# Side-chain changes in a minibinder against ClpS

A tyrosine on a helix is the landmark of this site on Agrococcus ClpS, the ATP-dependent Clp protease adapter protein. Arginines follow it along the helix, and nearby loops offer both hydrophobic and polar groups. The binder is a helical miniprotein of 90 residues. All structures and binding effects here are computed, not measured.

Target sequence: MTADTAEVPELTATSLGGDWATILWDDPVTLRPYVVRVLMRRFGYTASRADELTAQAEREGRAAVAHGSREEQEMHVAALHADGLVATLEKVPA

Starting binder: MDESERDYWEVVREEARRNPKMLEIIKRRLKRQKKMLEKAIKKKPNEGQERWVRVLKSIIKFIDFRLSINEDVARRLEREERRGRRRRRR

The predicted pose of the binder on its target:
Amino acid sequence: MTADTAEVPELTATSLGGDWATILWDDPVTLRPYVVRVLMRRFGYTASRADELTAQAEREGRAAVAHGSREEQEMHVAALHADGLVATLEKVPA
Amino acid sequence: MDESERDYWEVVREEARRNPKMLEIIKRRLKRQKKMLEKAIKKKPNEGQERWVRVLKSIIKFIDFRLSINEDVARRLEREERRGRRRRRR
């Protein structure tokens, strides 16, 4: 029996060896409608889901907006920085 | 003006048209968040937060830019209202 099942379909970013998250932080340059537009454009969220994440970041100071491989999340963080948003890379505990 | 800057400008304009008080709210929020970021930077940064501090500093630069957009929108809406009032008075 293999303890390491690499043949499992990549159904989630976490199972793709993606122990990393893109964290969006509440910041002073963030307007809710603008953040919603960015999340929809960059991550393909519906307006409702993007609004929920934006509200979470505002309410809790931060929200995880994507999960996956380190390389993929580094690209997301860079894209959010280019949009003038505050974002960081964070390793998700197993 | 790049795509994200145009998006921001349009969002501010739309919010201000729906509620003129939104310009003051946006301004206060930007200034409040700038103060919070400046305080976070002045805390002793440890080595694990060095990249974080650079991100915060770059966002402060965006705050100043966005405050100027807020003022530009306010000035444009004020001019439009003055024109409308003069025409109505006549």
């Amino acid at each position: 029996m293999t303890a390491d099942t690499a043949e499992v379909p990549e159904l989630t970013a976490t199972s793709l060896g993606g122990d990393w998250a893109t964290i969006l932080w509440d910041d002073p340059v963030t307007l809710r409608p603008y953040v919603v537009r960015v999340l929809m454009r960059r991550f393909g969220y519906t307006a409702s889901r993007a609004d929920e994440l934006t509200a979470q970041a505002e309410r809790e100071g931060r929200a995880a907006v994507a999960h996956g491989s380190r390389e993929e999340q580094e690209m997301h963080v860079a894209a959010l920085h280019a949009d003038g948003l505050v974002a960081t890379l964070e390793k998700v505990p197993a | 003006m790049d795509e994200s800057e145009r998006d921001y400008w349009e969002v501010v304009r739309e919010e201000a048209r729906r509620n003129p008080k939104m310009l003051e709210i946006i301004k206060r929020r930007l200034k409040r968040q700038k103060k919070m970021l400046e305080k976070a930077i002045k805390k002793k940064p440890n080595e694990g937060q060095e990249r974080w501090v650079r991100v915060l500093k770059s966002i402060i630069k965006f705050i100043d830019f966005r405050l100027s957009i807020n003022e530009d929108v306010a000035r444009r809406l004020e001019r439009e209202e003055r024109r409308g009032r003069r025409r109505r008075r006549r």

At the start, binder helix 1 lies against that tyrosine, Y34, and forms salt bridges with target R37 and R41. Helix 2 meets target V29 and L31, while helix 3 reaches target G84. Each variant is built on and compared with the template, meaning the best design so far. Changes always refer to the binder.

## E14L + E15K + R66I

In helix 1, E14 forms a salt bridge with target R37, and E15 grazes target P33. R66 in helix 3 lightly brushes target V29, T30, Y34, D83 and G84.

The variant is predicted to bind worse and is dropped. It has no reliable bound structure. Losing an acid and adding a lysine near an arginine-bearing surface could hurt, but the changes cannot be separated.

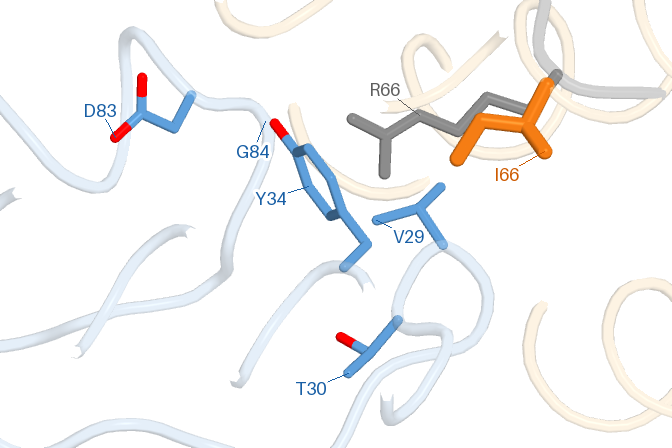
R66I overlaid on the template's pose, with the old side chain gray, the new one orange, and target V29, T30, Y34, D83 and G84 blue. In every panel, a dashed line is a polar contact in that particular model; the text follows the consensus of the predictions, so the two can differ.

## S4A + I69V

S4 in helix 1 rests against target D83, whereas I69 in helix 3 has no lasting target contact.

This pair is predicted to bind better and becomes the template. A4 still meets D83, and binder F62 gains packing against target Y34 and D83. Alanine favors helices more than serine does and may help seat this one, though I69V could also contribute.

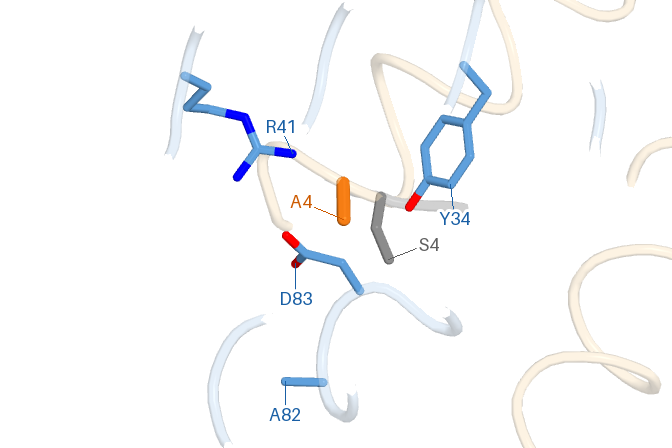
S4A beside target Y34, R41, A82 and D83.

## A4V + L30F

A4 sits against target D83, and L30 in helix 2 leans on target V29.

Predicted binding is far worse, so the template stays. The variant cannot be placed confidently on ClpS. Both side chains grow, which suggests crowding at either or both positions.

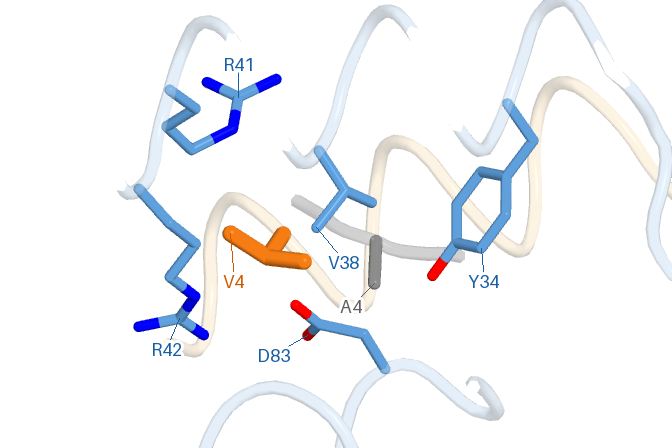
A4V with target Y34, V38, R41, R42 and D83.

## E3N + I26T

E3 in helix 1 both packs and forms a salt bridge with target R41. I26 in helix 2 touches target L31.

The variant is predicted to bind about as well as the template and is not adopted. N3 stays against R41 without the charge pairing, and T26 has no steady target contact. Apparently neither lost interaction is essential here.

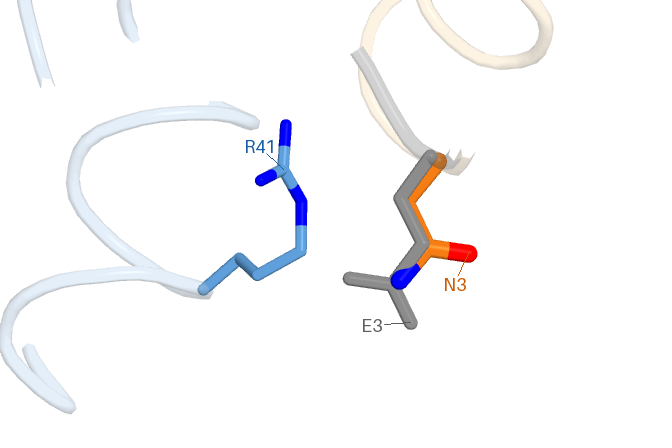
E3N next to target R41.

## E3Q + F62M

E3 pairs with target R41, while the ring of F62 in helix 3 covers target Y34, D83 and G84.

Predicted binding is essentially unchanged, and the template is retained. Q3 keeps only its packing with R41, and M62 reaches only G84. Binder R66 trades a hydrogen bond to the backbone of target V29 for one to that of G84, and binder V55 leaves target H81. The new bond may offset some of the losses.

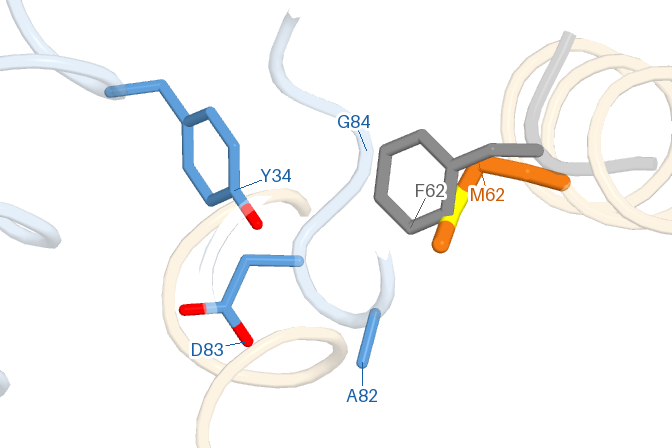
F62M among target Y34, A82, D83 and G84.

## V55A

V55 in helix 3 lies against target H81.

With alanine here, the design is predicted to bind far better, and the change is carried forward. A55 still touches H81, binder S58 now joins it, and binder R51 gains a salt bridge with target E74. Valine branches right beside the backbone, so trimming it probably lets the helix settle closer. Alanine's greater helix preference may help too.

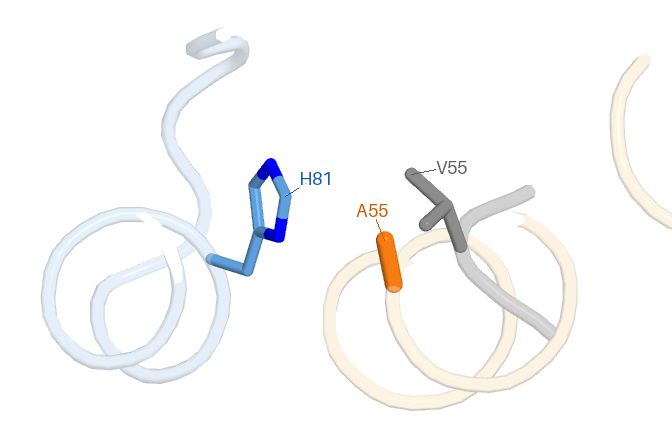
V55A facing target H81.

## E3A + R29G + S58A

E3 makes its salt bridge with target R41, R29 in helix 2 rests on target V29, and S58 in helix 3 touches target H81.

The combination is predicted to bind better and is the new template. A3 and A58 keep their packing partners, while binder G29 only skims target V29. A small nonpolar side chain at 58 plausibly suits the histidine ring, but no single change can be credited.

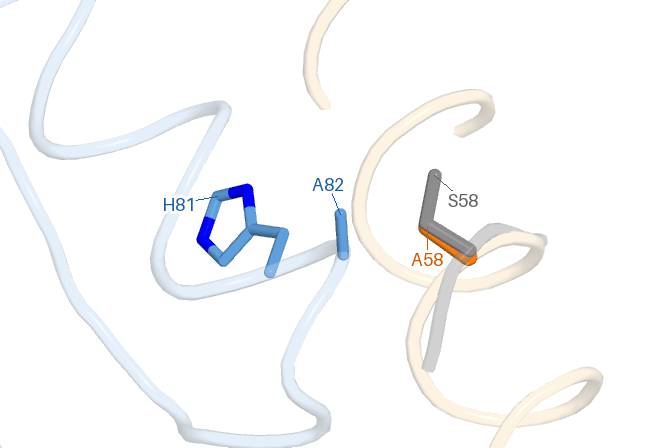
S58A near target H81 and A82.

## Y8I + I59F + R66E

Y8 in helix 1 meets target Y34, and I59 in helix 3 contacts target H81 and V86. R66 hydrogen-bonds to target T30 and the backbone of target V29.

This variant is predicted to bind far worse and is discarded. No dependable complex emerges. Glutamate cannot replace arginine as a hydrogen-bond donor, phenylalanine may crowd H81, and isoleucine lacks the tyrosine ring, so any of them might be responsible.

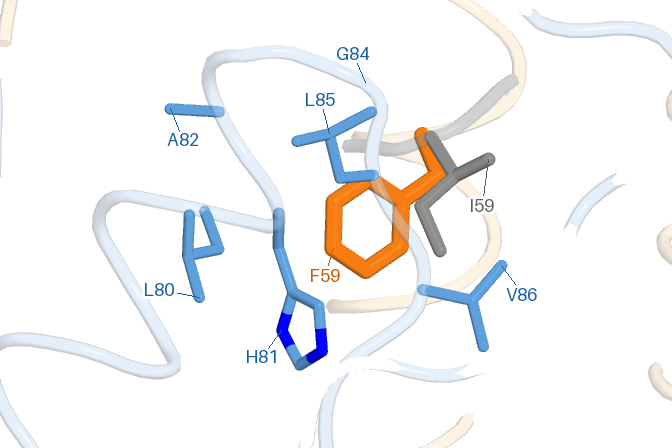
I59F overlaid on the template's pose, with target H81, G84, L85 and V86.

## V11L

V11 in helix 1 nestles among target L31, P33, Y34 and R37.

One extra carbon makes predicted binding far worse, and valine stays. L11 retains P33, Y34 and R37 but loses L31. Since both residues are hydrophobic, the likely issue is shape, with compact valine fitting this patch more closely.

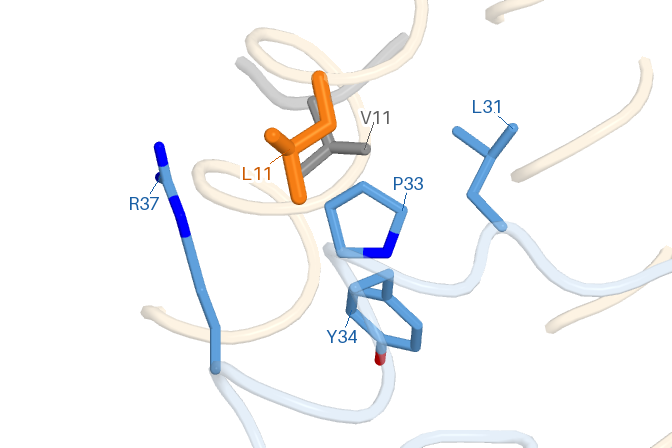
V11L among target L31, P33, Y34 and R37.

## W52K + I59L

Both positions are in helix 3. W52 has no persistent target contact, while I59 lies against target H81 and V86.

The pair is predicted to bind far worse and is set aside. Its placement on ClpS is uncertain. Leucine's different branching might spoil the fit, or losing tryptophan might unsettle the binder itself.

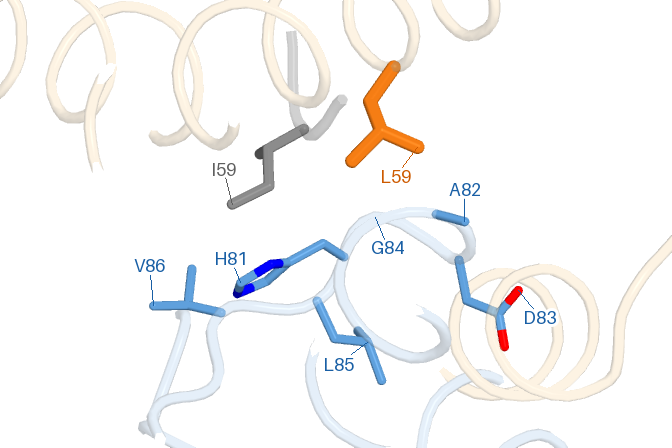
I59L overlaid on the template's pose, near target H81, G84 and V86.

## V11G

Glycine removes the side chain with which V11 reaches target L31, P33, Y34 and R37.

Modelled binding is far worse, so the template stands. There is no trustworthy pose, but glycine presumably leaves a gap and loosens the helix. Together with V11L, this suggests a position sensitive to size in both directions.

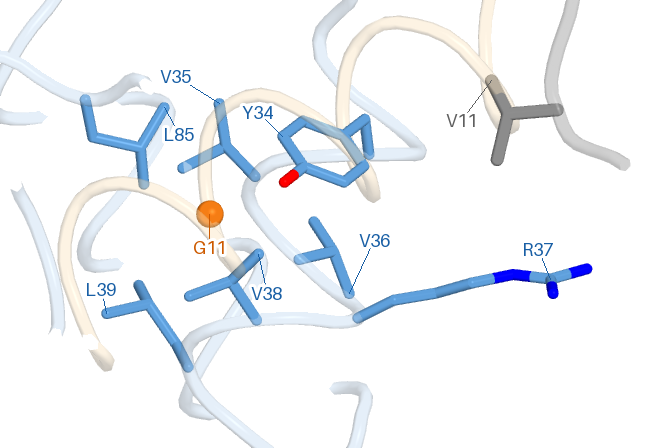
V11G overlaid on the template's pose, with target Y34, R37 and V38.

## I26L + E80L

I26 contacts target L31, and E80 in helix 3 has no steady partner on the target.

The variant is predicted to bind far worse and is not kept. No clear binding arrangement is found. Because the variant containing I26T tolerates losing the L31 contact, that loss alone is an unlikely explanation. Leucine could fit awkwardly at 26, or E80L could disturb the fold.

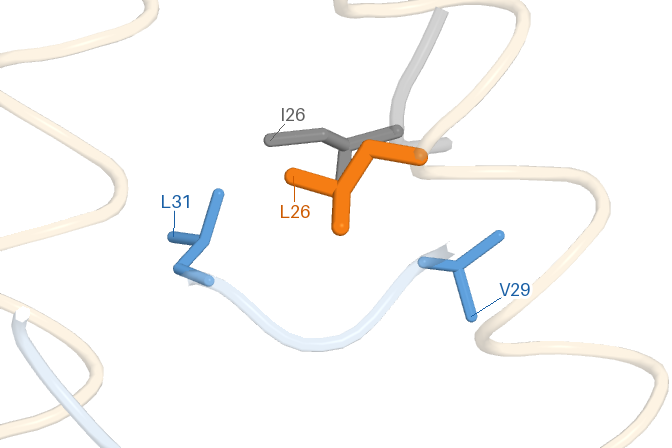
I26L beside target V29 and L31.

## Y8W + Q33H + F62R

Y8 touches target Y34, Q33 in helix 2 hydrogen-bonds to target D27, and F62 covers target Y34, D83 and G84.

Together these are predicted to bind worse, leaving the template in place. W8 adds target V29 and L31, while H33 packs against target D27, P28 and V29 without the hydrogen bond. R62 keeps G84 and bonds to the backbone of target A82.

Elsewhere, binder W52 gains target T88, binder I59 gains G84, binder R66 moves a hydrogen bond from target T30 to Y34, and binder A58 leaves target H81. The interface seems to shift, with the new contacts failing to repay the losses.

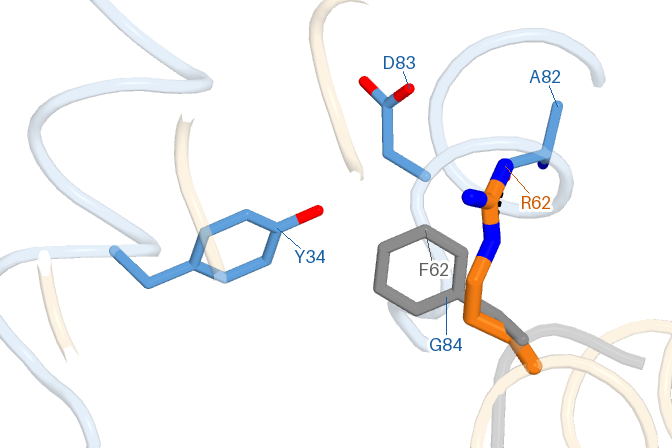
F62R with target Y34, A82, D83 and G84.

## R76L

R76 lies in helix 3 and makes no sustained contact with ClpS.

The prediction is for far worse binding, so arginine remains. The variant has no convincing bound pose, and the contacts do not explain why. An effect on the binder's own fold is possible.

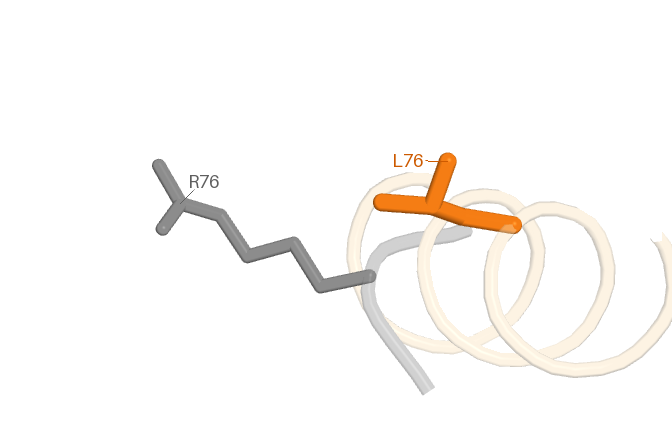
R76L overlaid on the template's pose, with no target residue close enough to draw.

## L30F

L30 rests on target V29.

On its own, this change is predicted to make binding far worse, and it is dropped. No reliable complex is available, but the ring is probably too bulky beside this loop. L30F could therefore account for the earlier A4V + L30F result, leaving the effect of A4V unresolved.

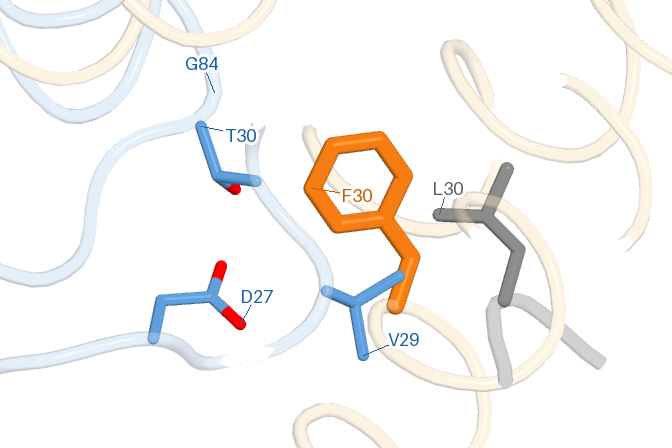
L30F overlaid on the template's pose, with target D27, V29, T30 and G84.

## A55V

A55 touches target H81, and this change restores the starting residue.

The reversion is predicted to bind worse, so alanine is kept. V55 still reaches H81, but binder A58 and I59 both lose it. This supports the idea that valine props its neighbors away from the histidine.

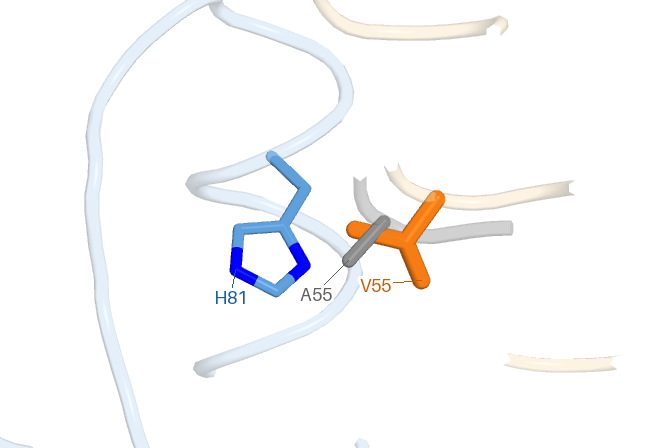
A55V facing target H81.

## D7P + I59V

D7 in helix 1 packs against target Y34 and R37 and forms salt bridges with target R37 and R41. I59 meets target H81 and V86.

Binding is predicted to be far worse, and neither change is adopted. The variant finds no well-defined pose. Proline removes the charge and tends to break helices, making it a natural suspect, although shortening I59 may also cost packing.

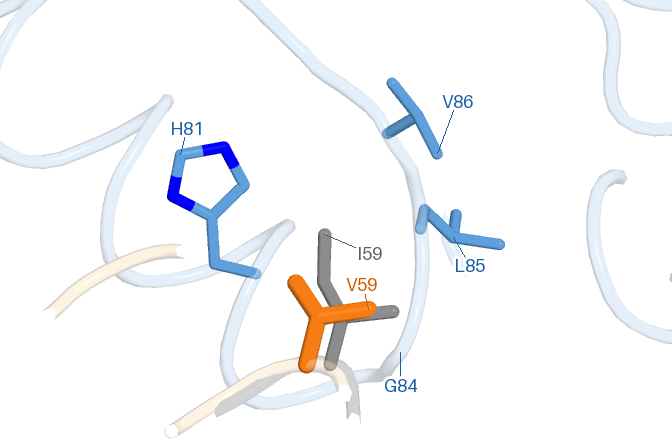
I59V overlaid on the template's pose, with target H81, G84, L85 and V86.

## L30I + Q33L + R66A

These residues face the same target loop. L30 touches its V29, Q33 hydrogen-bonds to its D27, and R66 bonds to its T30 and V29 backbone.

The variant is predicted to bind worse and is not carried forward. I30 only grazes V29, L33 packs there instead of bonding to D27, and A66 has no stable target contact. Binder I59 picks up target G84. The added packing seemingly cannot make up for the lost hydrogen bonds and looser fit at 30.

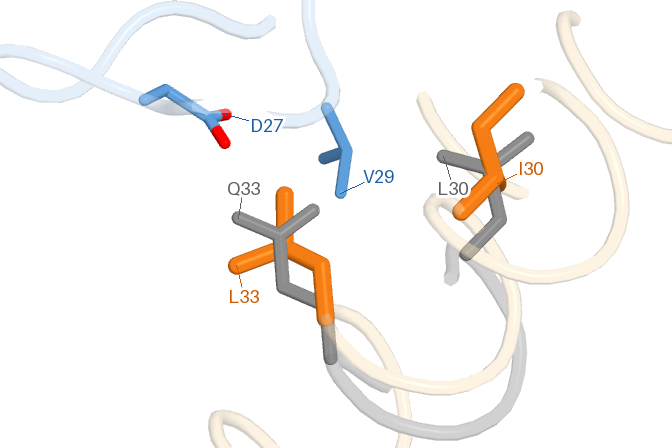
Q33L and L30I beside target D27 and V29.

## A4Y + D7G

A4 lies against target D83, while D7 touches target Y34 and pairs with target R37 and R41.

Far worse binding is predicted, and the template is unchanged. The bound arrangement is too uncertain to read. Tyrosine may be too large at 4, while glycine gives up the acid and may weaken the helix.

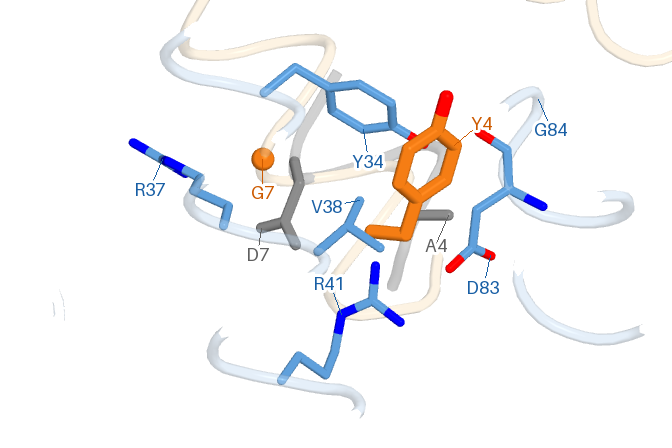
A4Y and D7G overlaid on the template's pose, with target Y34, R37, R41 and D83.

## E3A + S4A + R29G + V55A + S58A + I69V

The best design overall carries these changes. It is predicted to bind far better than the start, with a confidently modelled interface.

Final binder: MDAAERDYWEVVREEARRNPKMLEIIKRGLKRQKKMLEKAIKKKPNEGQERWVRALKAIIKFIDFRLSVNEDVARRLEREERRGRRRRRR

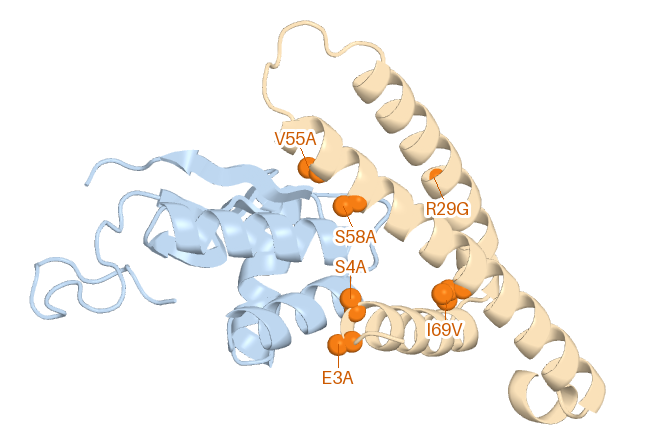
The final complex, with ClpS pale blue, the binder pale orange and the side chains that differ from the start as orange spheres.

## What ClpS wants from a binder

The predictions favor small side chains facing target H81. Alanine at binder position 55 has the clearest support, having been tested alone in both directions. Binder A58 and I59 pack alongside it, and binder R51 pairs with target E74, despite lying near the like charge of target R70.

On helix 1, they favor valine at 11 against the patch around target Y34, with leucine and glycine both predicted to bind far worse. An acid at 7 for target R37 and R41 and alanine at 4 also look desirable, though that evidence comes from combined changes. The acid at 3 appears dispensable.

Along the target loop from D27 to L31, the favored design has leucine at binder position 30, isoleucine at 26, and the hydrogen-bonding Q33 and R66. Binder F62 spans target Y34, D83 and G84, although a variant with methionine there fares similarly.

The predictions argue against added bulk at binder positions 11, 30 and 55 and, less directly, against proline or glycine at 7 and replacing I59 or R66. They also caution against swapping charged residues away from the interface for leucine: as R76L shows, a position with no target contact is not necessarily free to change.